Target, the Coxiellaceae 4-hydroxythreonine-4-phosphate dehydrogenase PdxA: MKNPIVITPGEPAGIGPDIVIKMVQRKLPISFVVVADRTLLIKRAKALGLRIPDNVEIHHVPLQELSIMGKPNPKNSEYVLETLQVAADGCLIKAFKALVTGPVSKTVINDAGIPFTGHTEWLATHANVTNTVMLFVADDLKVALYTTHVPLSQVPALVNKSSLEKCIRLLHSGLKKYFLIETPIIALCGLNPHAGEQGLLGKEELSTIIPVMDLLNREGFSLTGPFSSDTAFTPLAIRSCDAILAMYHDQGLTPIKALNFNHIVNMTLGLPYIRTSVDHGTAFNLAGTGVANETSLIRAIELAQKIS

Starting design, a 69-residue minibinder: MYTFREALYFLYDLREEGVIDSDELREYYYRLVRFRSNSGRFRNSRRFLTRFFRFLLRRRRRFRRRRRR

In silico complex, binder last:
Amino acid sequence: MKNPIVITPGEPAGIGPDIVIKMVQRKLPISFVVVADRTLLIKRAKALGLRIPDNVEIHHVPLQELSIMGKPNPKNSEYVLETLQVAADGCLIKAFKALVTGPVSKTVINDAGIPFTGHTEWLATHANVTNTVMLFVADDLKVALYTTHVPLSQVPALVNKSSLEKCIRLLHSGLKKYFLIETPIIALCGLNPHAGEQGLLGKEELSTIIPVMDLLNREGFSLTGPFSSDTAFTPLAIRSCDAILAMYHDQGLTPIKALNFNHIVNMTLGLPYIRTSVDHGTAFNLAGTGVANETSLIRAIELAQKIS
Amino acid sequence: MYTFREALYFLYDLREEGVIDSDELREYYYRLVRFRSNSGRFRNSRRFLTRFFRFLLRRRRRFRRRRRR
């Protein structure tokens, strides 16, 4: 028997419960456990006019207080973090083979007096991991981000040799391990317009990016570029590599969304277990209404199953 | 006396050694999680943990004896 995928629905007042309840109606041929308050799920299913099938395994974690659809209560932030701890601890000992996370609210958790900057930092700290790479998977396209949620003005200072090397090594290792690519071809974007245009439009390519690429290519990596981002995401360029490494968030995500990929899955490389996530927030105004779309959750589960 | 973290590593080691299977690992993990949730009930928590680890230690010793033939 294979270990199940563990699912955390996230913020109880948001659409996390909604999308889990809708997903279980699909009867996917995938073994999973939902870590949540059982009564919360039963009540949300009734609000949606649905019933949780008897064969759905739920590991109960109690809410601190009654959850009201669309009206988050910071006192339930302990519940949210406990569900993550149960799921993550289970993944660490291989009781679960992968973690799939629904949406949480940073604001609600911080309003409870608990410092929280997002799932990725919390999971990394819990697993004693210092470096992670955010990877977006959409059909054949894989886009990693060197920097994520920092002001654009801070990005140039974060482009340094040591950190870039660690990022590329993690990405390379993840592509080999989870996507079974023997010699991953990784295309790097430049930081500056025209990839710096030989130093005329910025120095980071010459001073940092190219030297790191040369070092790693001498070790047997297959790194290409740095490319201008206006050529890095053409259909030919996408077909020519296994992943694209973008230097900042919007450099990577704008092209993915413009290419009309229907189902982008967020994956965290560098954890000692597989973690995928939905690509949307809590959407409090939609909780219990029946209009929340479970497709992002289904795609995150399917990817976790495929690569585990 | 085992901490929760030490108990996690013990279960992991038993599974990796083959003393318990994946279904047993998950069952025992759920028991540990319920114990942590109830740790404010001191008497029941200590008795459960003691019996839990005695049982598992005995299983590991039996398993190792069989492999030493």

The site centred on a hydrophobic patch formed by target Val86, Gly90 and Ile93 on a helix, and Ala95 and Phe96 in the following loop. Target Glu57, Glu82 and Asp89 supplied negative charge around it.

At the start, binder Leu8 and Tyr12 from the first helix, and Leu25, Arg26, Tyr29, Tyr30 and Val33 from the second, covered this patch, while Arg5 and Arg36 formed salt bridges. All structures and binding effects described here were computed, and none was measured.

## Step 1: L25K and V33I

With L25K and V33I, the design scored far below the start, which remained the baseline. Binder Leu25 had rested against target Ile93 and Ala95; lysine hydrogen-bonded to the backbone of Ile93 and Lys94 but lost Ala95. Binder Ile33 kept target Val86 and added His59. Placing a charge on the hydrophobic patch may have been costly, though neither swap was tested alone.

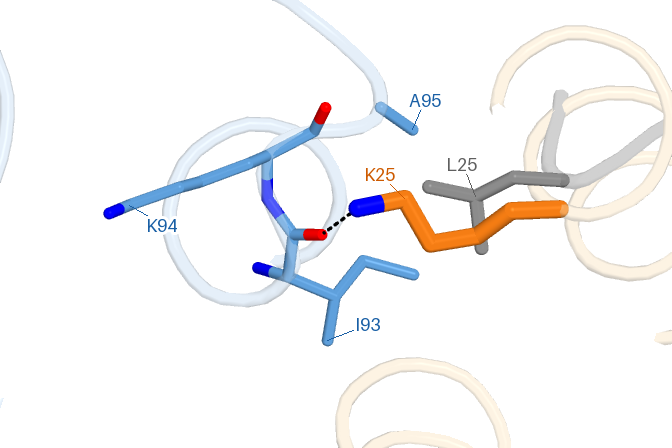
L25K is shown with the old side chain in gray, the new one in orange, and target Ile93, Lys94 and Ala95 in blue. Here and below, any dashes link polar atoms that lie close in one sampled model; a bond that most other predictions lack is treated as absent in the text.

## Step 2: R5F and Y29I

The modelled interaction got weaker with R5F and Y29I. Binder Arg5 had paired with target Asp89, and Tyr29 had lain across the central patch. The binder now adopted a different pose, with Phe5 against target Gly225 and Phe227, and Ile29 against target Ile185. This suggested that at least one replaced residue had helped to specify the site.

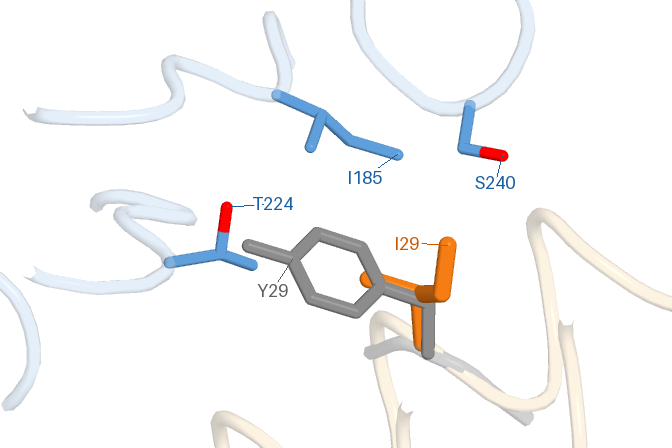
Y29I is shown near target Ile185, Thr224 and Ser240, with the old binder laid onto the new pose.

## Step 3: S22N and S37R

S22N and S37R were predicted to be advantageous, and both entered the baseline. Binder Ser37 had only grazed target Glu82, whereas the longer, positive arginine formed a salt bridge with it and lay against Val61 and Pro62. Binder Asn22 kept the hydrogen bond to target Asn3 and added one to the Met1 backbone. Together these gains apparently outweighed the loss of binder Arg36's salt bridges to target Glu82 and Asp89.

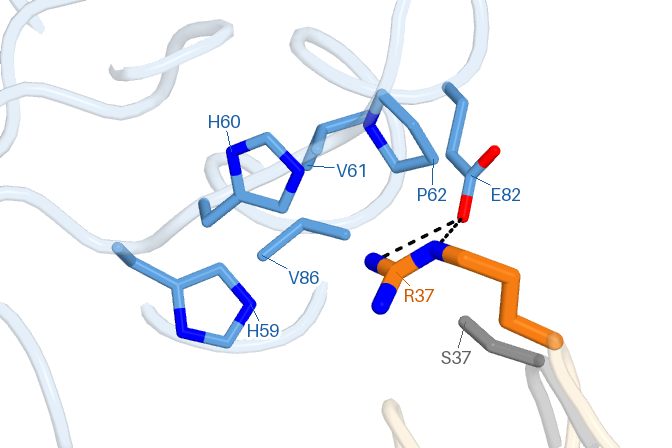
S37R is shown with target His60, Val61, Pro62 and Glu82.

## Step 4: Y9W and E16P

Y9W with E16P was expected to hurt greatly and was not kept. Both binder positions had been peripheral: Trp9 now leaned on target Leu92, while Pro16 lost glutamate's faint contact with target Lys94. Proline lacks the backbone hydrogen-bond donor that a helix uses, so it may have disturbed the first helix.

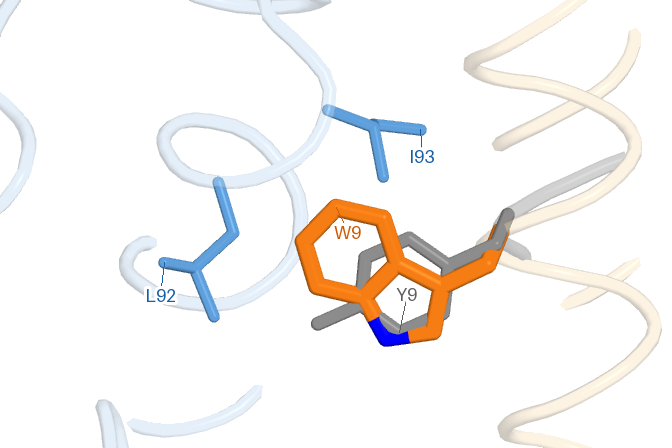
Y9W is shown beside target Leu92 and Ile93.

## Step 5: F4A and L25F

By the model, F4A and L25F made the design far less likely to bind. It could not be placed reliably, leaving its contacts unknown. Phenylalanine may have been too bulky where binder Leu25 had met target Ile93 and Ala95. Binder Phe4 had hardly reached target Asp89, but could have supported the binder's own fold.

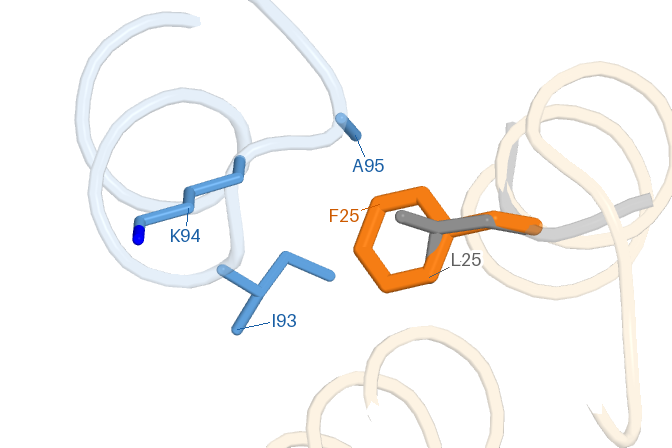
L25F is laid onto the baseline pose near target Ile93, Lys94 and Ala95.

## Step 6: L8N and R26A

The swaps L8N and R26A were predicted to be very damaging, and no dependable pose emerged. Binder Leu8 had covered target Asp89 and Ile93, and Arg26 had stretched along target Pro4, Ala95 and Phe96. A polar asparagine and a short alanine would plausibly remove nonpolar contact from both helices.

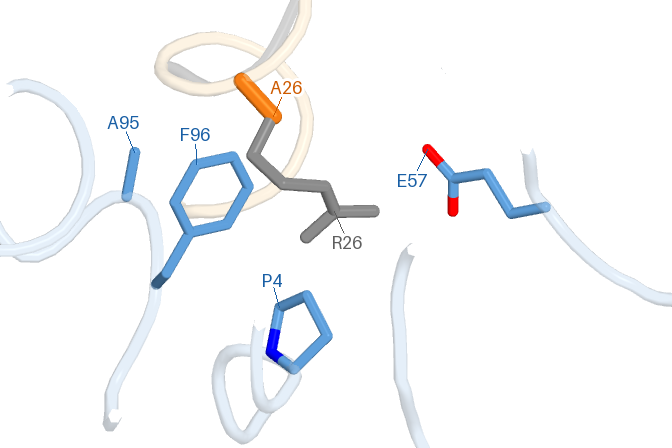
R26A is overlaid on the baseline pose with target Pro4, Glu57, Ala95 and Phe96.

## Step 7: R26Q and Y29E

R26Q plus Y29E scored far below the baseline, with the binder's position uncertain. The ring of binder Tyr29 had touched target Val86, Asp89, Gly90, Ile93 and Phe96. Glutamate there would put a negative charge on a largely nonpolar surface beside Asp89, and glutamine would shorten the reach of binder position 26.

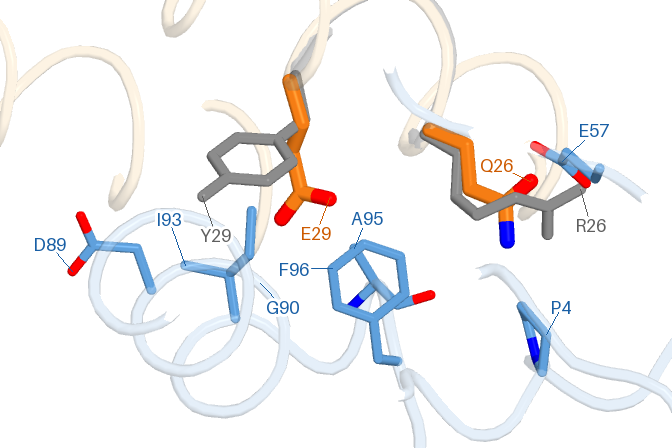
Y29E and R26Q are laid onto the baseline pose near target Pro4, Asp89, Ile93 and Phe96.

## Step 8: Y29F and Y30E

Y29F and Y30E were predicted to be tolerated, scoring about level with the baseline, which stayed unchanged. Binder Phe29 kept the ring's packing without tyrosine's hydrogen bonds to the backbone of target Val86 and Gly90. Binder Glu30 lost target Phe96 and traded a hydrogen bond with Glu57 for a like-charge approach. New contacts may have compensated, including a salt bridge from binder Arg26 to target Glu57 and a hydrogen bond from binder Arg5 to the target His126 backbone.

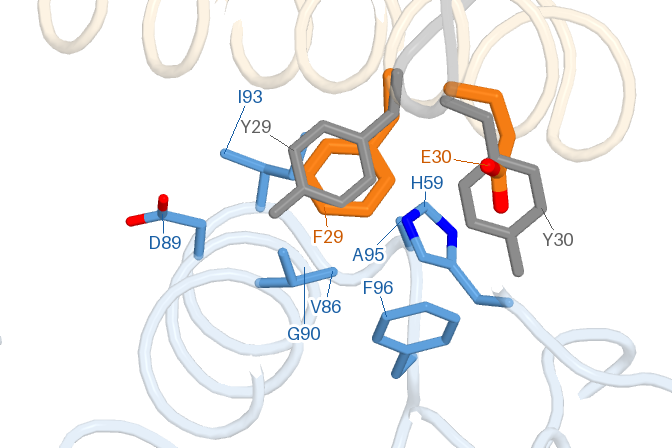
Y29F and Y30E are shown with target His59, Val86, Gly90, Ile93 and Phe96.

## Step 9: E16W and D23N

E16W and D23N made the modelled interaction much weaker. Binder Trp16 found no lasting contact, and Asn23 only brushed target Met1, as aspartate had. Binder Arg37 lost target Val61, while Arg36 regained its bridge to target Asp89. These small shifts did not explain so large a drop.

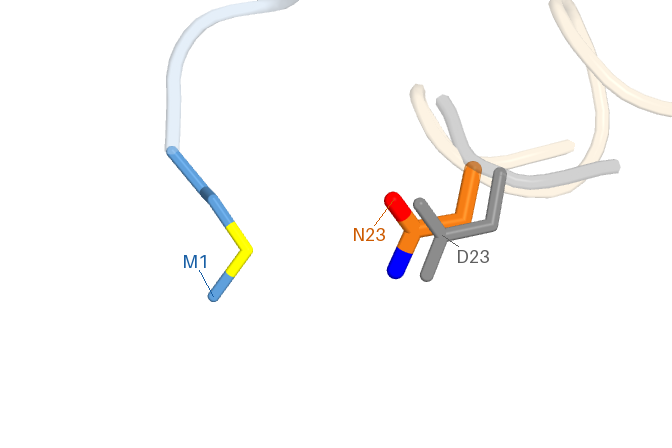
D23N is shown next to target Met1.

## Step 10: L8Y and E16L

The design carrying L8Y and E16L was far less likely to bind, by the model. Binder Tyr8 met target Asp89 and Ile93 just as leucine had, and Leu16 made no stable contact. The contacts offered no clear cause, although extra bulk at position 8 or an exposed hydrophobic group at 16 might have contributed.

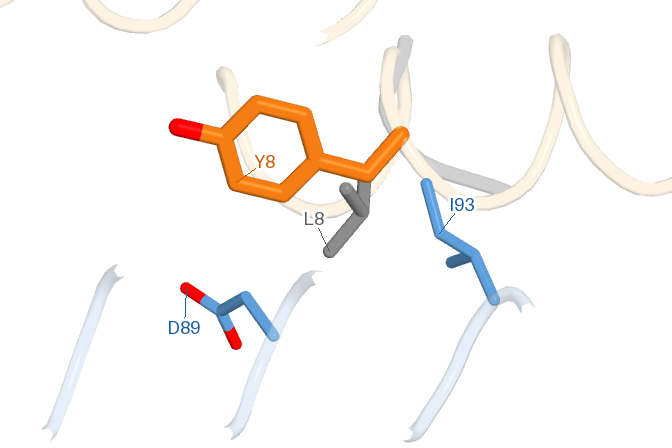
L8Y is shown against target Asp89 and Ile93.

## Step 11: L8N and Y29R

Combining L8N with Y29R was expected to hurt badly. The model found no convincing placement. Binder Leu8 and Tyr29 had both covered target Ile93, and polar replacements probably suited that surface poorly, even with target Asp89 nearby as a possible partner for arginine.

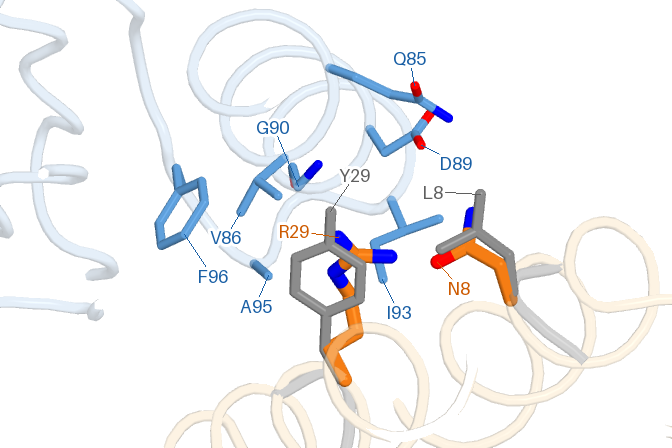
Y29R and L8N are overlaid on the baseline pose near target Val86, Asp89, Ile93 and Phe96.

## Step 12: Y9H and Y30I

Y9H and Y30I scored far below the baseline and left the pose in doubt. Binder Tyr30 had hydrogen-bonded to target Glu57 and rested on His59 and Phe96; isoleucine offered neither the hydroxyl nor the flat ring. Binder Tyr9 had made only marginal contact, but its swap could not be excluded as a cause.

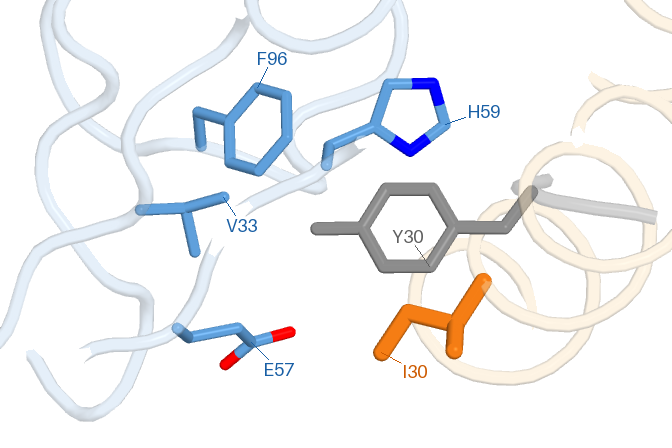
Y30I is shown with target Val33, Glu57, His59 and Phe96.

## Step 13: R26E and Y29W

R26E together with Y29W was predicted to be highly damaging. Without a trustworthy pose, the reasons remained tentative. Binder Glu26 may have been repelled by target Glu57, and tryptophan may have overfilled the space that binder Tyr29 had occupied above target Gly90.

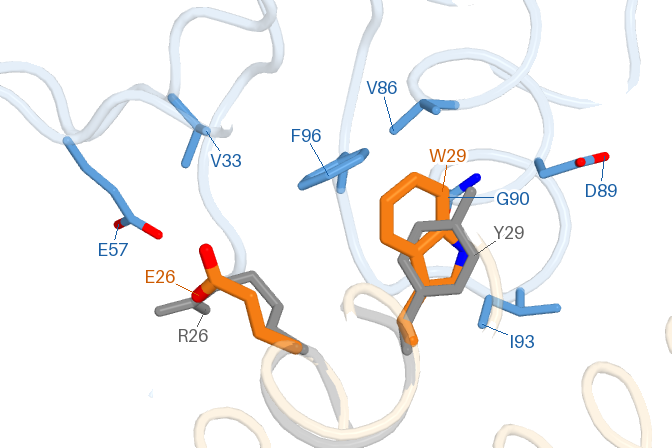
Y29W and R26E are laid onto the baseline pose near target Glu57, Gly90, Ile93 and Phe96.

## Step 14: F4L and Y30E

The modelled interaction got much weaker with F4L and Y30E, and no binding mode was well defined. Y30E removed the binder ring that had met target His59 and Phe96, yet it had been tolerated in step 8. The difference could have reflected a need for binder Phe4, or compensation by Y29F in that earlier pair.

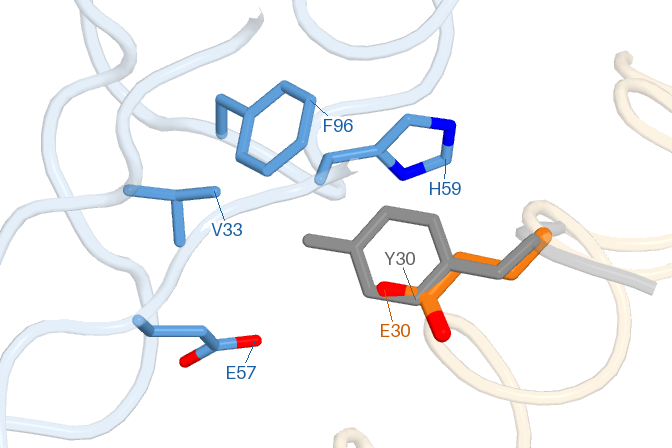
Y30E is shown among target Val33, Glu57, His59 and Phe96.

## Step 15: E16R and Y30M

E16R and Y30M left the design much less likely to bind, by the model, which could not settle its position. Methionine could not reproduce binder Tyr30's hydrogen bond to target Glu57. E16R reversed a charge near target Lys94 and added to an already arginine-rich binder, which may also have mattered.

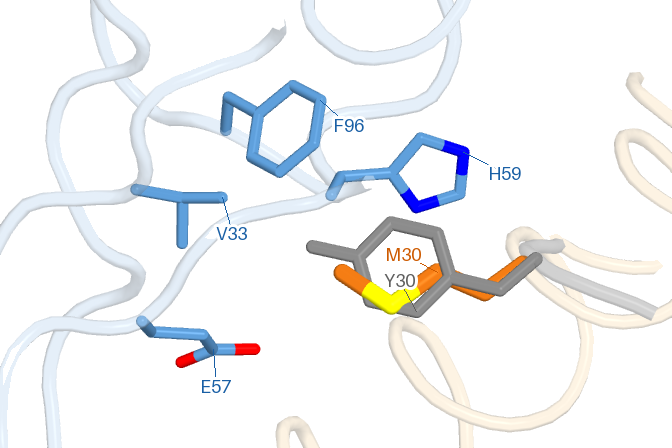
Y30M is shown near target Val33, Glu57, His59 and Phe96.

## Step 16: R26L and V33I

R26L with V33I scored below the baseline. Binder Leu26 retained arginine's contacts with target Pro4, Ala95 and Phe96, and binder Ile33 again reached target His59 as well as Val86. Binder Arg5 and Arg36 even gained salt bridges to target Asp89, so the contacts did not account for the decline.

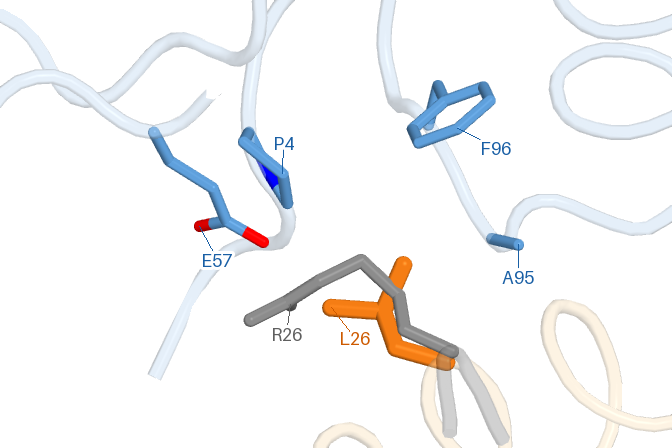
R26L is shown with target Pro4, Glu57, Ala95 and Phe96.

## Step 17: Y12R and Y29F

Y12R and Y29F were expected to help, and both joined the baseline. Binder Tyr12 had lain against target Ile93 and Lys94; arginine kept Ile93 and hydrogen-bonded to the Leu92 backbone, near a helix end where a positive group is often favorable. Binder Phe29 gave up tyrosine's hydrogen bonds but added target Ala95, while binder Arg36 met target Gln85 and regained Asp89. Neither swap was isolated, so the credit belonged to the pair.

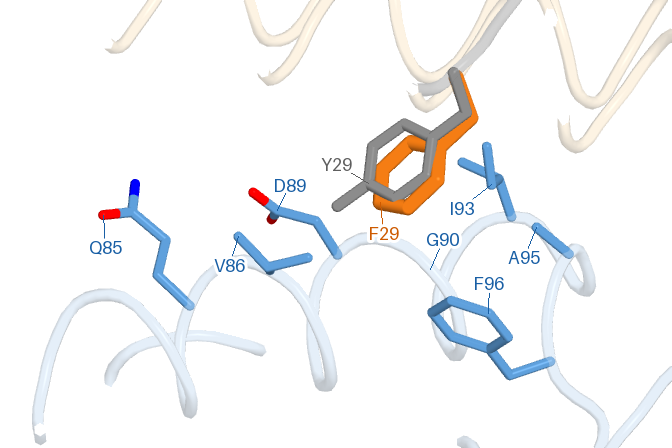
Y29F is shown over target Val86, Asp89, Gly90, Ile93, Ala95 and Phe96.

## The resulting design and the target's preferences

The best design overall carried Y12R, S22N, Y29F and S37R, and scored above the start with a confidently predicted interface.

Final sequence: MYTFREALYFLRDLREEGVIDNDELREYFYRLVRFRRNSGRFRNSRRFLTRFFRFLLRRRRRFRRRRRR

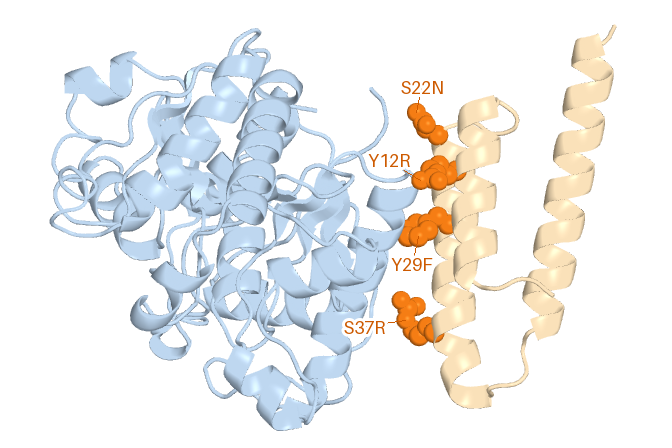
The whole final complex is shown with the target in pale blue, the binder in pale orange, and Y12R, S22N, Y29F and S37R as orange spheres.

The predictions favored phenylalanine or tyrosine at binder position 29, over target Gly90 and its hydrophobic neighbours. Around it they favored binder Leu8 and Leu25 on target Ile93, Val33 on target Val86, Arg26 along target Pro4 and Ala95, and Tyr30 against target Glu57, His59 and Phe96. At the rim, the preferred design used polar side chains: binder Arg36 and Arg37 paired with target Asp89 and Glu82, binder Arg5 and Arg12 bonded to the target backbone, and binder Asn22 met target Asn3.

Because swaps came in pairs, the cautions were less certain for any single residue. The predictions disfavored designs with a charged residue, isoleucine or tryptophan at binder position 29, polar or aromatic replacements for Leu8 and Leu25, or isoleucine at 33. They also favored keeping Arg26, and leaving binder Phe4, Tyr9 and Glu16 alone despite their slight contact with the target.